The target is a HIRAN domain-containing protein from Bacteroidales.

Target sequence: MGKFYKEFALKKVLECEGLEFLKNVKVGTEVYLKNDLDNKKFKGLTNQVGITKEEGKGNVIGVIPEEEGRLIKDILDMGWNKLFKAVISQNDSTKPLENRFKVAVYIKQK

Starting minibinder sequence: SNAELAAEAKDLRQDIQFYKALIIFYRGYGDKGAATIRIFQRRLRRSKRRLREVLRMMEANGVPQ

All structures and effects on binding are computed by a model, and none has been measured.

The first mutant carries Tyr19Phe, in helix 1 of the binder, where the tyrosine forms a hydrogen bond with target Glu20. The edit is predicted to be severely damaging, and the starting design remains the incumbent. The mutant has no reliable placement on the target. In this sequence the hydroxyl probably matters as a partner for Glu20, which also lies close to the like charge of binder Asp15.

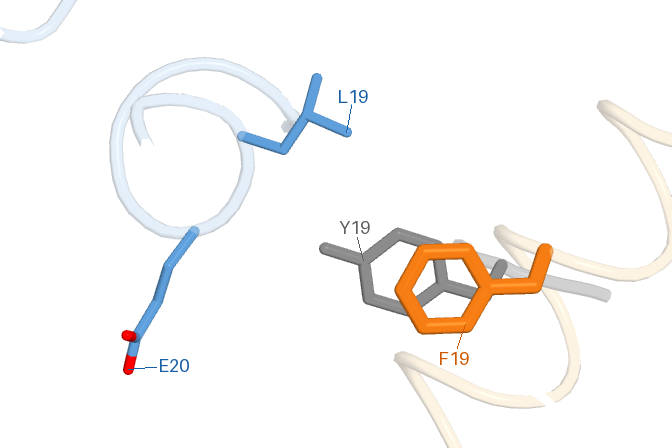
Tyr19Phe beside target Leu19 and Glu20, with the old side chain in gray, the new one in orange and target residues in blue. The close-ups each come from a single predicted structure, whose polar contacts are dashed; the description keeps to bonds found in a majority of the models.

Asp11Tyr replaces a helix 1 aspartate that forms a salt bridge with target Lys23. This mutant scores far below the incumbent, and its binding geometry is uncertain. A neutral aromatic ring cannot supply the charge that pairs with the lysine, which is the likely cost.

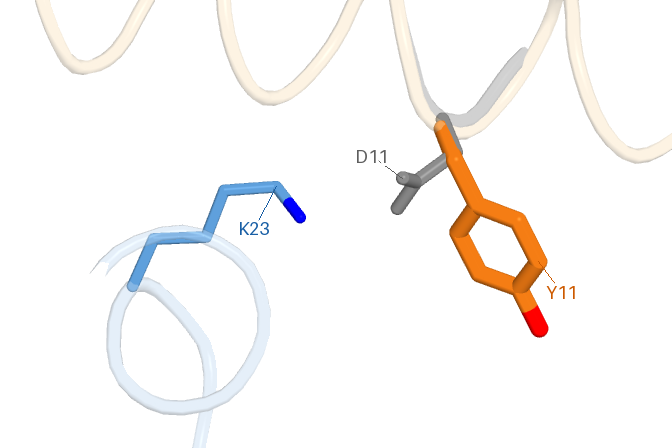
Asp11Tyr near target Lys23, with the mutant overlaid on the incumbent's pose.

Asp11Gln+Phe25Glu changes the same partner of target Lys23, along with a helix 1 phenylalanine that rests against target loop residues Thr94, Lys95 and Pro96. The pair is predicted to weaken binding greatly, and no dependable complex emerges. Losing the charge at position 11 is a plausible cause, although the effects of the two edits cannot be separated.

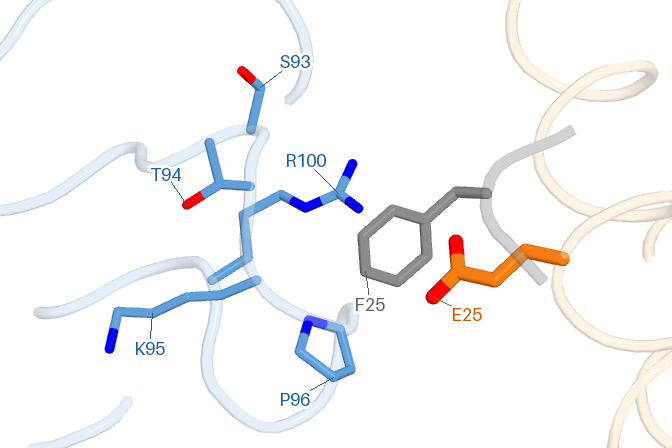
Phe25Glu beside target Ser93, Thr94, Lys95, Pro96 and Arg100.

Leu22Phe+Tyr26Asn alters two helix 1 residues facing that loop. Binder Leu22 touches target Leu97, while Tyr26 lies against target Pro96 and Leu97 and hydrogen-bonds to the Leu97 backbone. The mutant scores far below the incumbent and cannot be positioned with confidence. Asparagine may be too short to replace the tyrosine, the phenylalanine may crowd Leu97, or both.

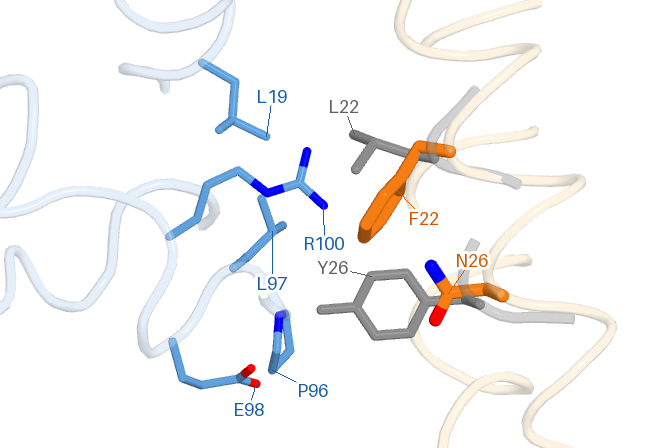
Leu22Phe+Tyr26Asn overlaid on the incumbent's pose, with target Leu19, Pro96, Leu97, Glu98 and Arg100.

Phe25Glu+Tyr26Asn exchanges the neighboring binder rings that cover the target loop from Thr94 to Leu97. A large loss of binding is predicted, with no well-defined complex. Removing both rings probably leaves too little nonpolar surface against Pro96, though neither edit can be blamed alone.

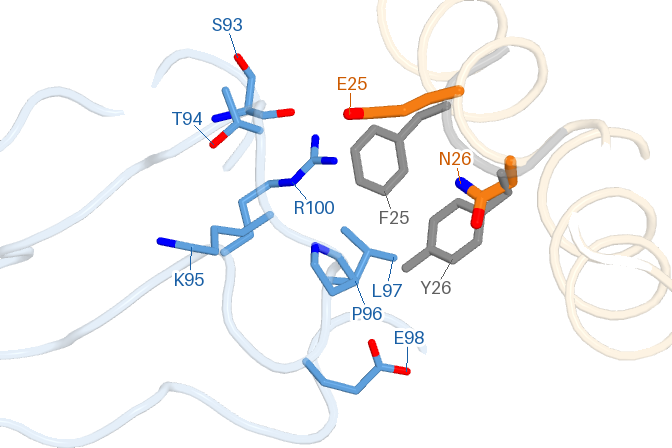
Phe25Glu+Tyr26Asn overlaid on the incumbent's pose, beside target Ser93 through Glu98 and Arg100.

Gln14Glu+Phe25Glu replaces a helix 1 glutamine hydrogen-bonded to target Asn24, together with the ring that meets target Thr94, Lys95 and Pro96. The combination is predicted to be advantageous and becomes the incumbent. Binder Glu14 lies against target Lys23, and Glu25 forms a salt bridge with target Arg100. Other contacts shift as well. Binder Phe18 moves from target Leu19 to target Glu20 and Leu22, binder Tyr19 picks up target Leu19, and target Leu14 loses its contact with binder Ile39 and its backbone hydrogen bond with binder Arg43. Placing acids beside two basic target residues probably helps, though the credit belongs to the pair. Since Glu25 is compatible with a gain here, its earlier partners, Asp11Gln and Tyr26Asn, look like the more probable sources of those losses.

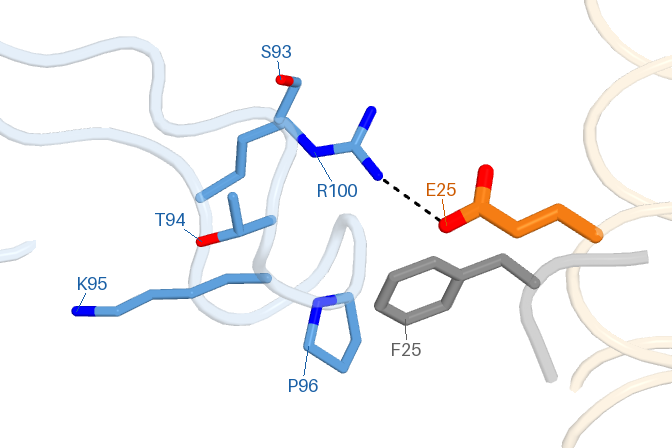
Phe25Glu with the target stretch from Ser93 to Pro96 and target Arg100.

Tyr26Trp+Arg43Ile edits both helices. In the incumbent, Tyr26 touches target Pro96 and Glu98 and hydrogen-bonds to Glu98 and the Leu97 backbone. Arg43, on helix 2, hydrogen-bonds to the backbone of target Cys16, touches Leu19 and forms a salt bridge with Glu20. The edits are predicted to be highly damaging, and the bound arrangement is unresolved. Isoleucine cannot reproduce the arginine's polar contacts, and tryptophan may not fit where the tyrosine does.

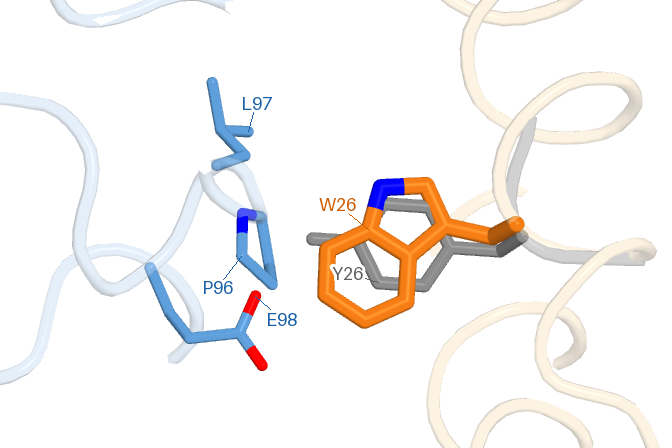
Tyr26Trp overlaid on the incumbent's pose, next to target Pro96, Leu97 and Glu98.

In Asp15Leu+Arg46His, the original aspartate pairs with target Lys23 while sitting near the like-charged Glu20, and the helix 2 arginine forms salt bridges with target Glu17 and Glu20. The mutant scores far below the incumbent, without a trustworthy binding mode. Leucine offers the lysine no polar partner, and histidine is short and mostly neutral, so lost charge pairing at either site could be responsible.

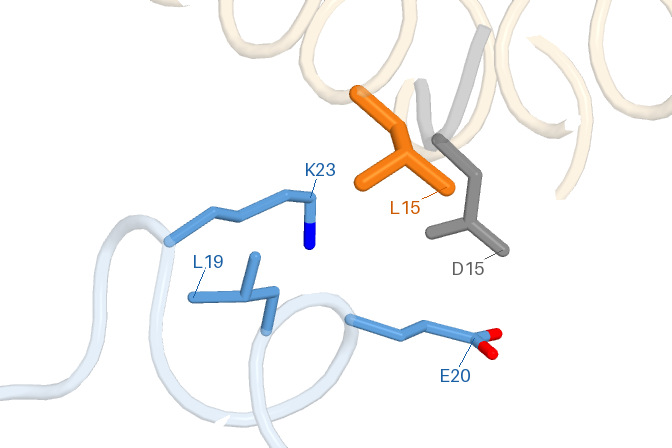
Asp15Leu among target Leu19, Glu20 and Lys23.

Asn2Met changes a residue at the start of binder helix 1 that has no persistent contact with the target. It is predicted to be tolerated, scoring about level with the incumbent, and is not carried forward. The methionine also stays out of the interface, which probably explains the lack of effect.

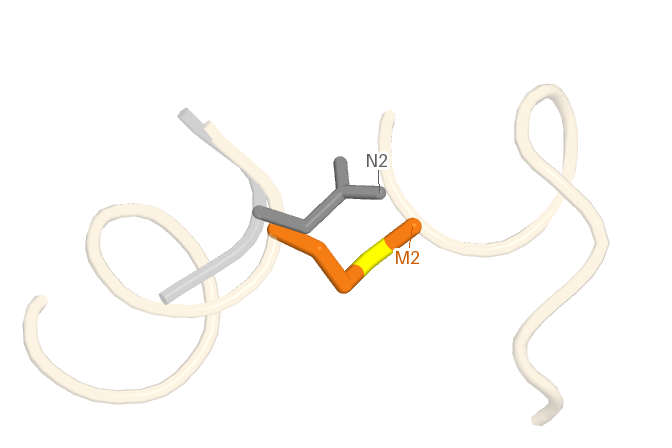
Asn2Met, with no target residue near enough to be drawn.

Asp11Leu returns to the binder's salt bridge with target Lys23. It is predicted to weaken binding sharply and leaves the binder's placement in doubt. Tyrosine and leucine alone, and glutamine in a pair, all remove the charge and all fare poorly, suggesting that this position needs its carboxylate.

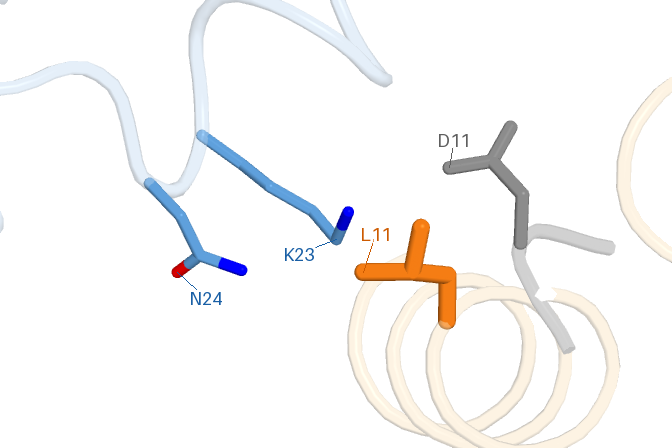
Asp11Leu near target Lys23 and Asn24.

Ile24Gln replaces a helix 1 isoleucine that does not consistently touch the target. Predicted binding is essentially unchanged, and the incumbent is kept. The glutamine finds no steady partner either, so the added polarity appears to matter little.

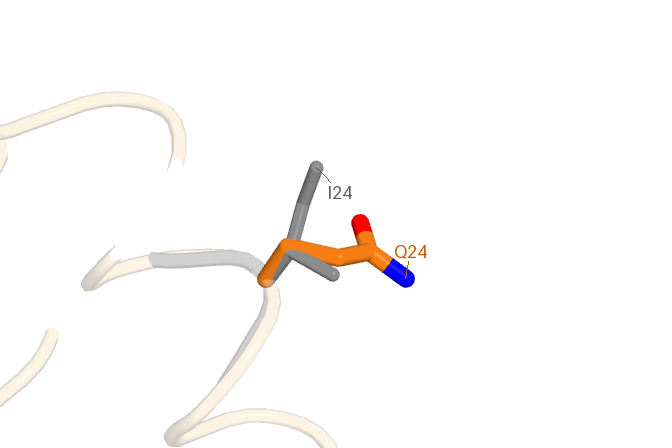
Ile24Gln, with no target residue within drawing distance.

Phe18Trp enlarges a ring in the middle of helix 1 that contacts target Glu20, Leu22 and Lys23. This mutant scores above the incumbent and replaces it. The tryptophan keeps those contacts and also reaches target Leu19 and Leu97. Its broader ring probably fills the space between the target's helix and loop more completely, burying more nonpolar surface.

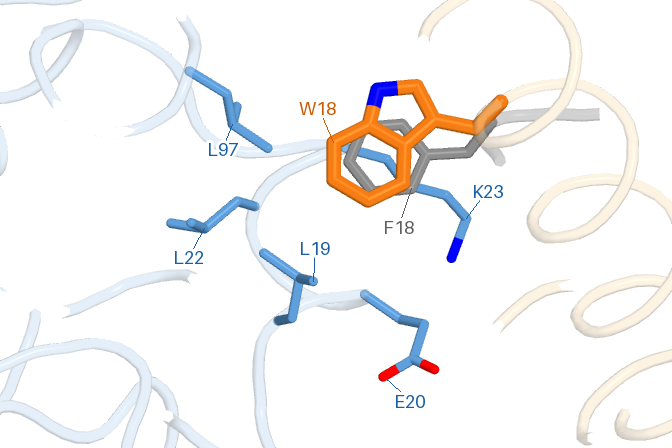
Phe18Trp among target Leu19, Glu20, Leu22, Lys23 and Leu97.

Glu25Tyr+Thr36His changes the salt-bridge partner of target Arg100 and a helix 2 threonine that touches target Leu14. Together the edits are predicted to be strongly damaging. Tyr25 lies along target Thr94, Lys95 and Pro96 and hydrogen-bonds to the Thr94 backbone, while His36 keeps the Leu14 contact and hydrogen-bonds to target Glu98. Binder Arg43 regains its bond to the Leu14 backbone, but Trp18 loses touch with target Glu20, Leu22 and Leu97. The new contacts apparently do not repay the loss of the salt bridge and the looser seating of the tryptophan.

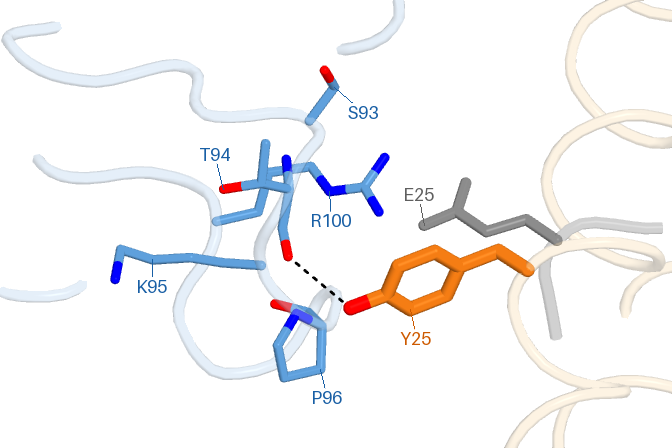
Glu25Tyr beside target Ser93, Thr94, Lys95, Pro96 and Arg100.

Trp18Tyr+Arg27Lys replaces the ring spanning target Leu19, Glu20, Leu22, Lys23 and Leu97, plus a helix 1 arginine with no lasting target contact. The mutant scores far below the incumbent. Tyr18 adds a hydrogen bond to target Arg100 but retains only Leu19 and Lys23 of the former contacts, and Lys27 stays outside the interface. Reduced packing at position 18 is the likelier cause, although that edit is not tested alone.

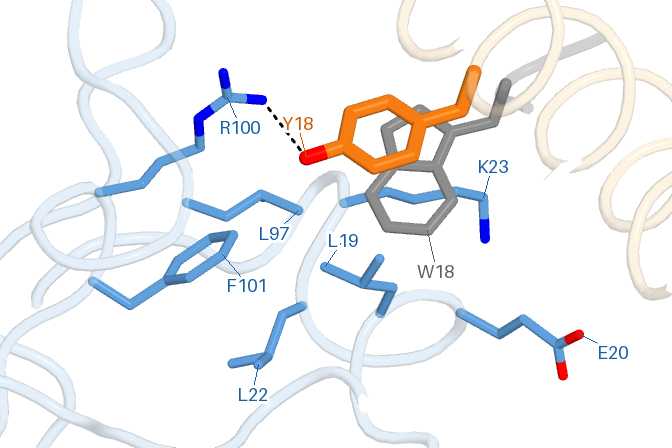
Trp18Tyr with target Leu19, Glu20, Leu22, Lys23, Leu97, Arg100 and Phe101.

Asp15Ser+Tyr19Phe alters two binder residues next to target Glu20. The aspartate brings a like charge close to it while pairing with target Lys23, and the tyrosine hydrogen-bonds to it and touches target Leu19. The pair is predicted to strengthen binding and is carried forward. Ser15 hydrogen-bonds to Lys23, Phe19 rests against Leu19 and Glu20, and binder Arg43 gains packing against Glu20. Tyr19Phe alone is predicted to be damaging in the starting design, so its effect depends on context. Serine may relieve repulsion with Glu20 and make the tyrosine hydroxyl dispensable, though the edits retained in between could also contribute.

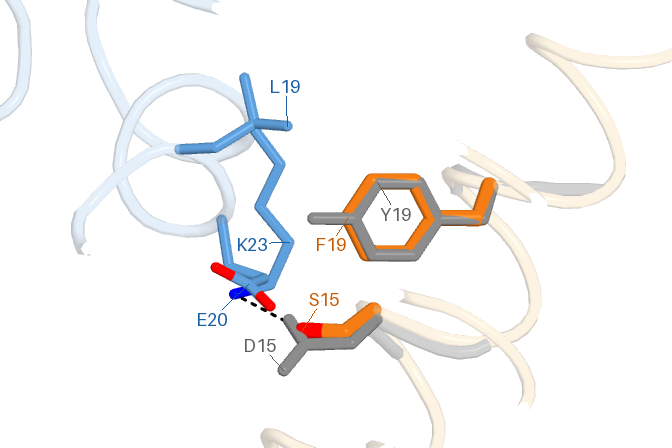
Asp15Ser+Tyr19Phe facing target Leu19, Glu20 and Lys23.

Glu14Asp+Arg43Glu shortens the acid lying against target Lys23 and reverses a charge on helix 2. There, Arg43 hydrogen-bonds to the backbones of target Cys16 and Glu17, touches Leu19 and pairs with Glu20. The mutant scores below the incumbent. Asp14 still touches Lys23, but Glu43 loses the arginine's contacts and sets a negative charge beside Glu20. Binder Phe40 gains contact with target Leu19, while Tyr26 loses packing against target Glu98 and Arg46 its salt bridge with target Glu17. The charge reversal probably accounts for more of the decline than the shortened acid.

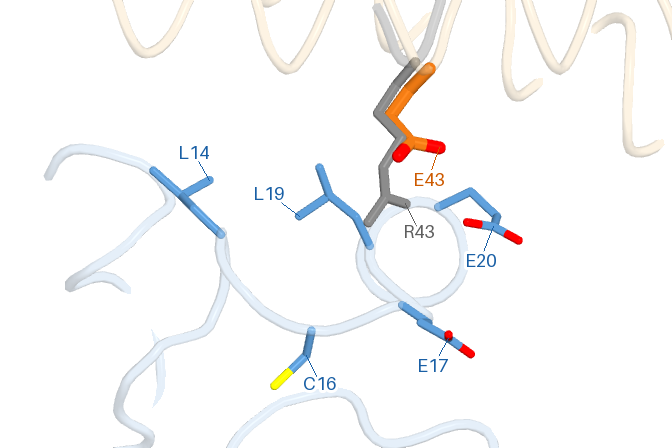
Arg43Glu near target Leu14, Cys16, Glu17, Leu19 and Glu20.

Tyr26Leu replaces the binder ring that lies against target Pro96 and Glu98 and hydrogen-bonds to Glu98 and the Leu97 backbone. The edit is predicted to be severely damaging, and no reliable complex is obtained. Leucine is nonpolar but has neither a flat ring nor a hydroxyl, so hydrophobicity alone seems insufficient at this loop.

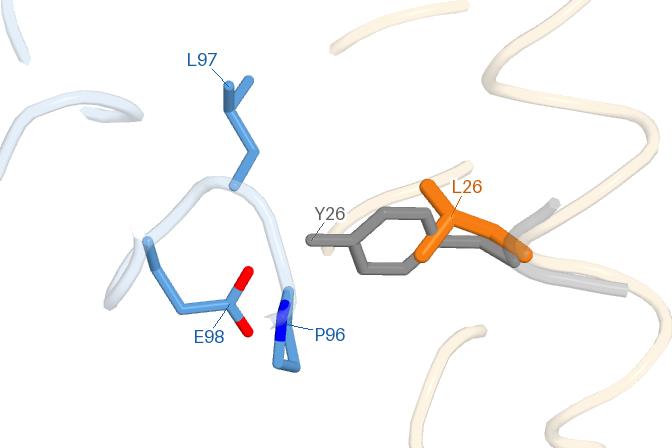
Tyr26Leu overlaid on the incumbent's pose, beside target Pro96, Leu97 and Glu98.

The best design overall is Gln14Glu+Asp15Ser+Phe18Trp+Tyr19Phe+Phe25Glu. It scores far above the starting design, and its interface is predicted with confidence.

Final sequence: SNAELAAEAKDLRESIQWFKALIIEYRGYGDKGAATIRIFQRRLRRSKRRLREVLRMMEANGVPQ

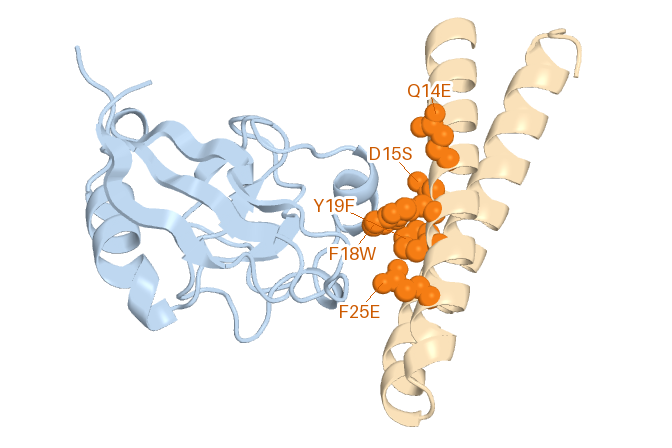
The whole final complex, with the target in pale blue, the binder in pale orange and side chains that differ from the start as orange spheres.

The predictions favor a binder with an aromatic center flanked by complementary charges. At the center, tryptophan is preferred at position 18, where it reaches from the target helix bearing Leu19 and Lys23 across to Leu97. Binder Phe19, Leu22, Tyr29, Thr36 and Phe40 extend the packing over target Leu14, Leu19, Pro96 and Leu97. Position 26 favors tyrosine, which both rests on the target loop and hydrogen-bonds to it.

Around this center, target Lys23 is best served by binder Asp11, with Glu14 and a small, neutral, polar Ser15 alongside, and target Arg100 by Glu25. The acidic target residues Glu17 and Glu20 favor long, positive side chains, supplied by Arg43 and Arg46. Support for the choices at positions 14, 15, 25, 43 and 46 comes only from paired edits, and Phe19 is favored only in a design that also carries Ser15.

The predictions argue against neutralizing binder position 11, shrinking the ring at 18, replacing Tyr26 or placing an acid beside target Glu20. Extra hydrogen bonds are not expected to compensate for lost packing around Trp18, and edits away from the interface, as at binder positions 2 and 24, are expected to change little.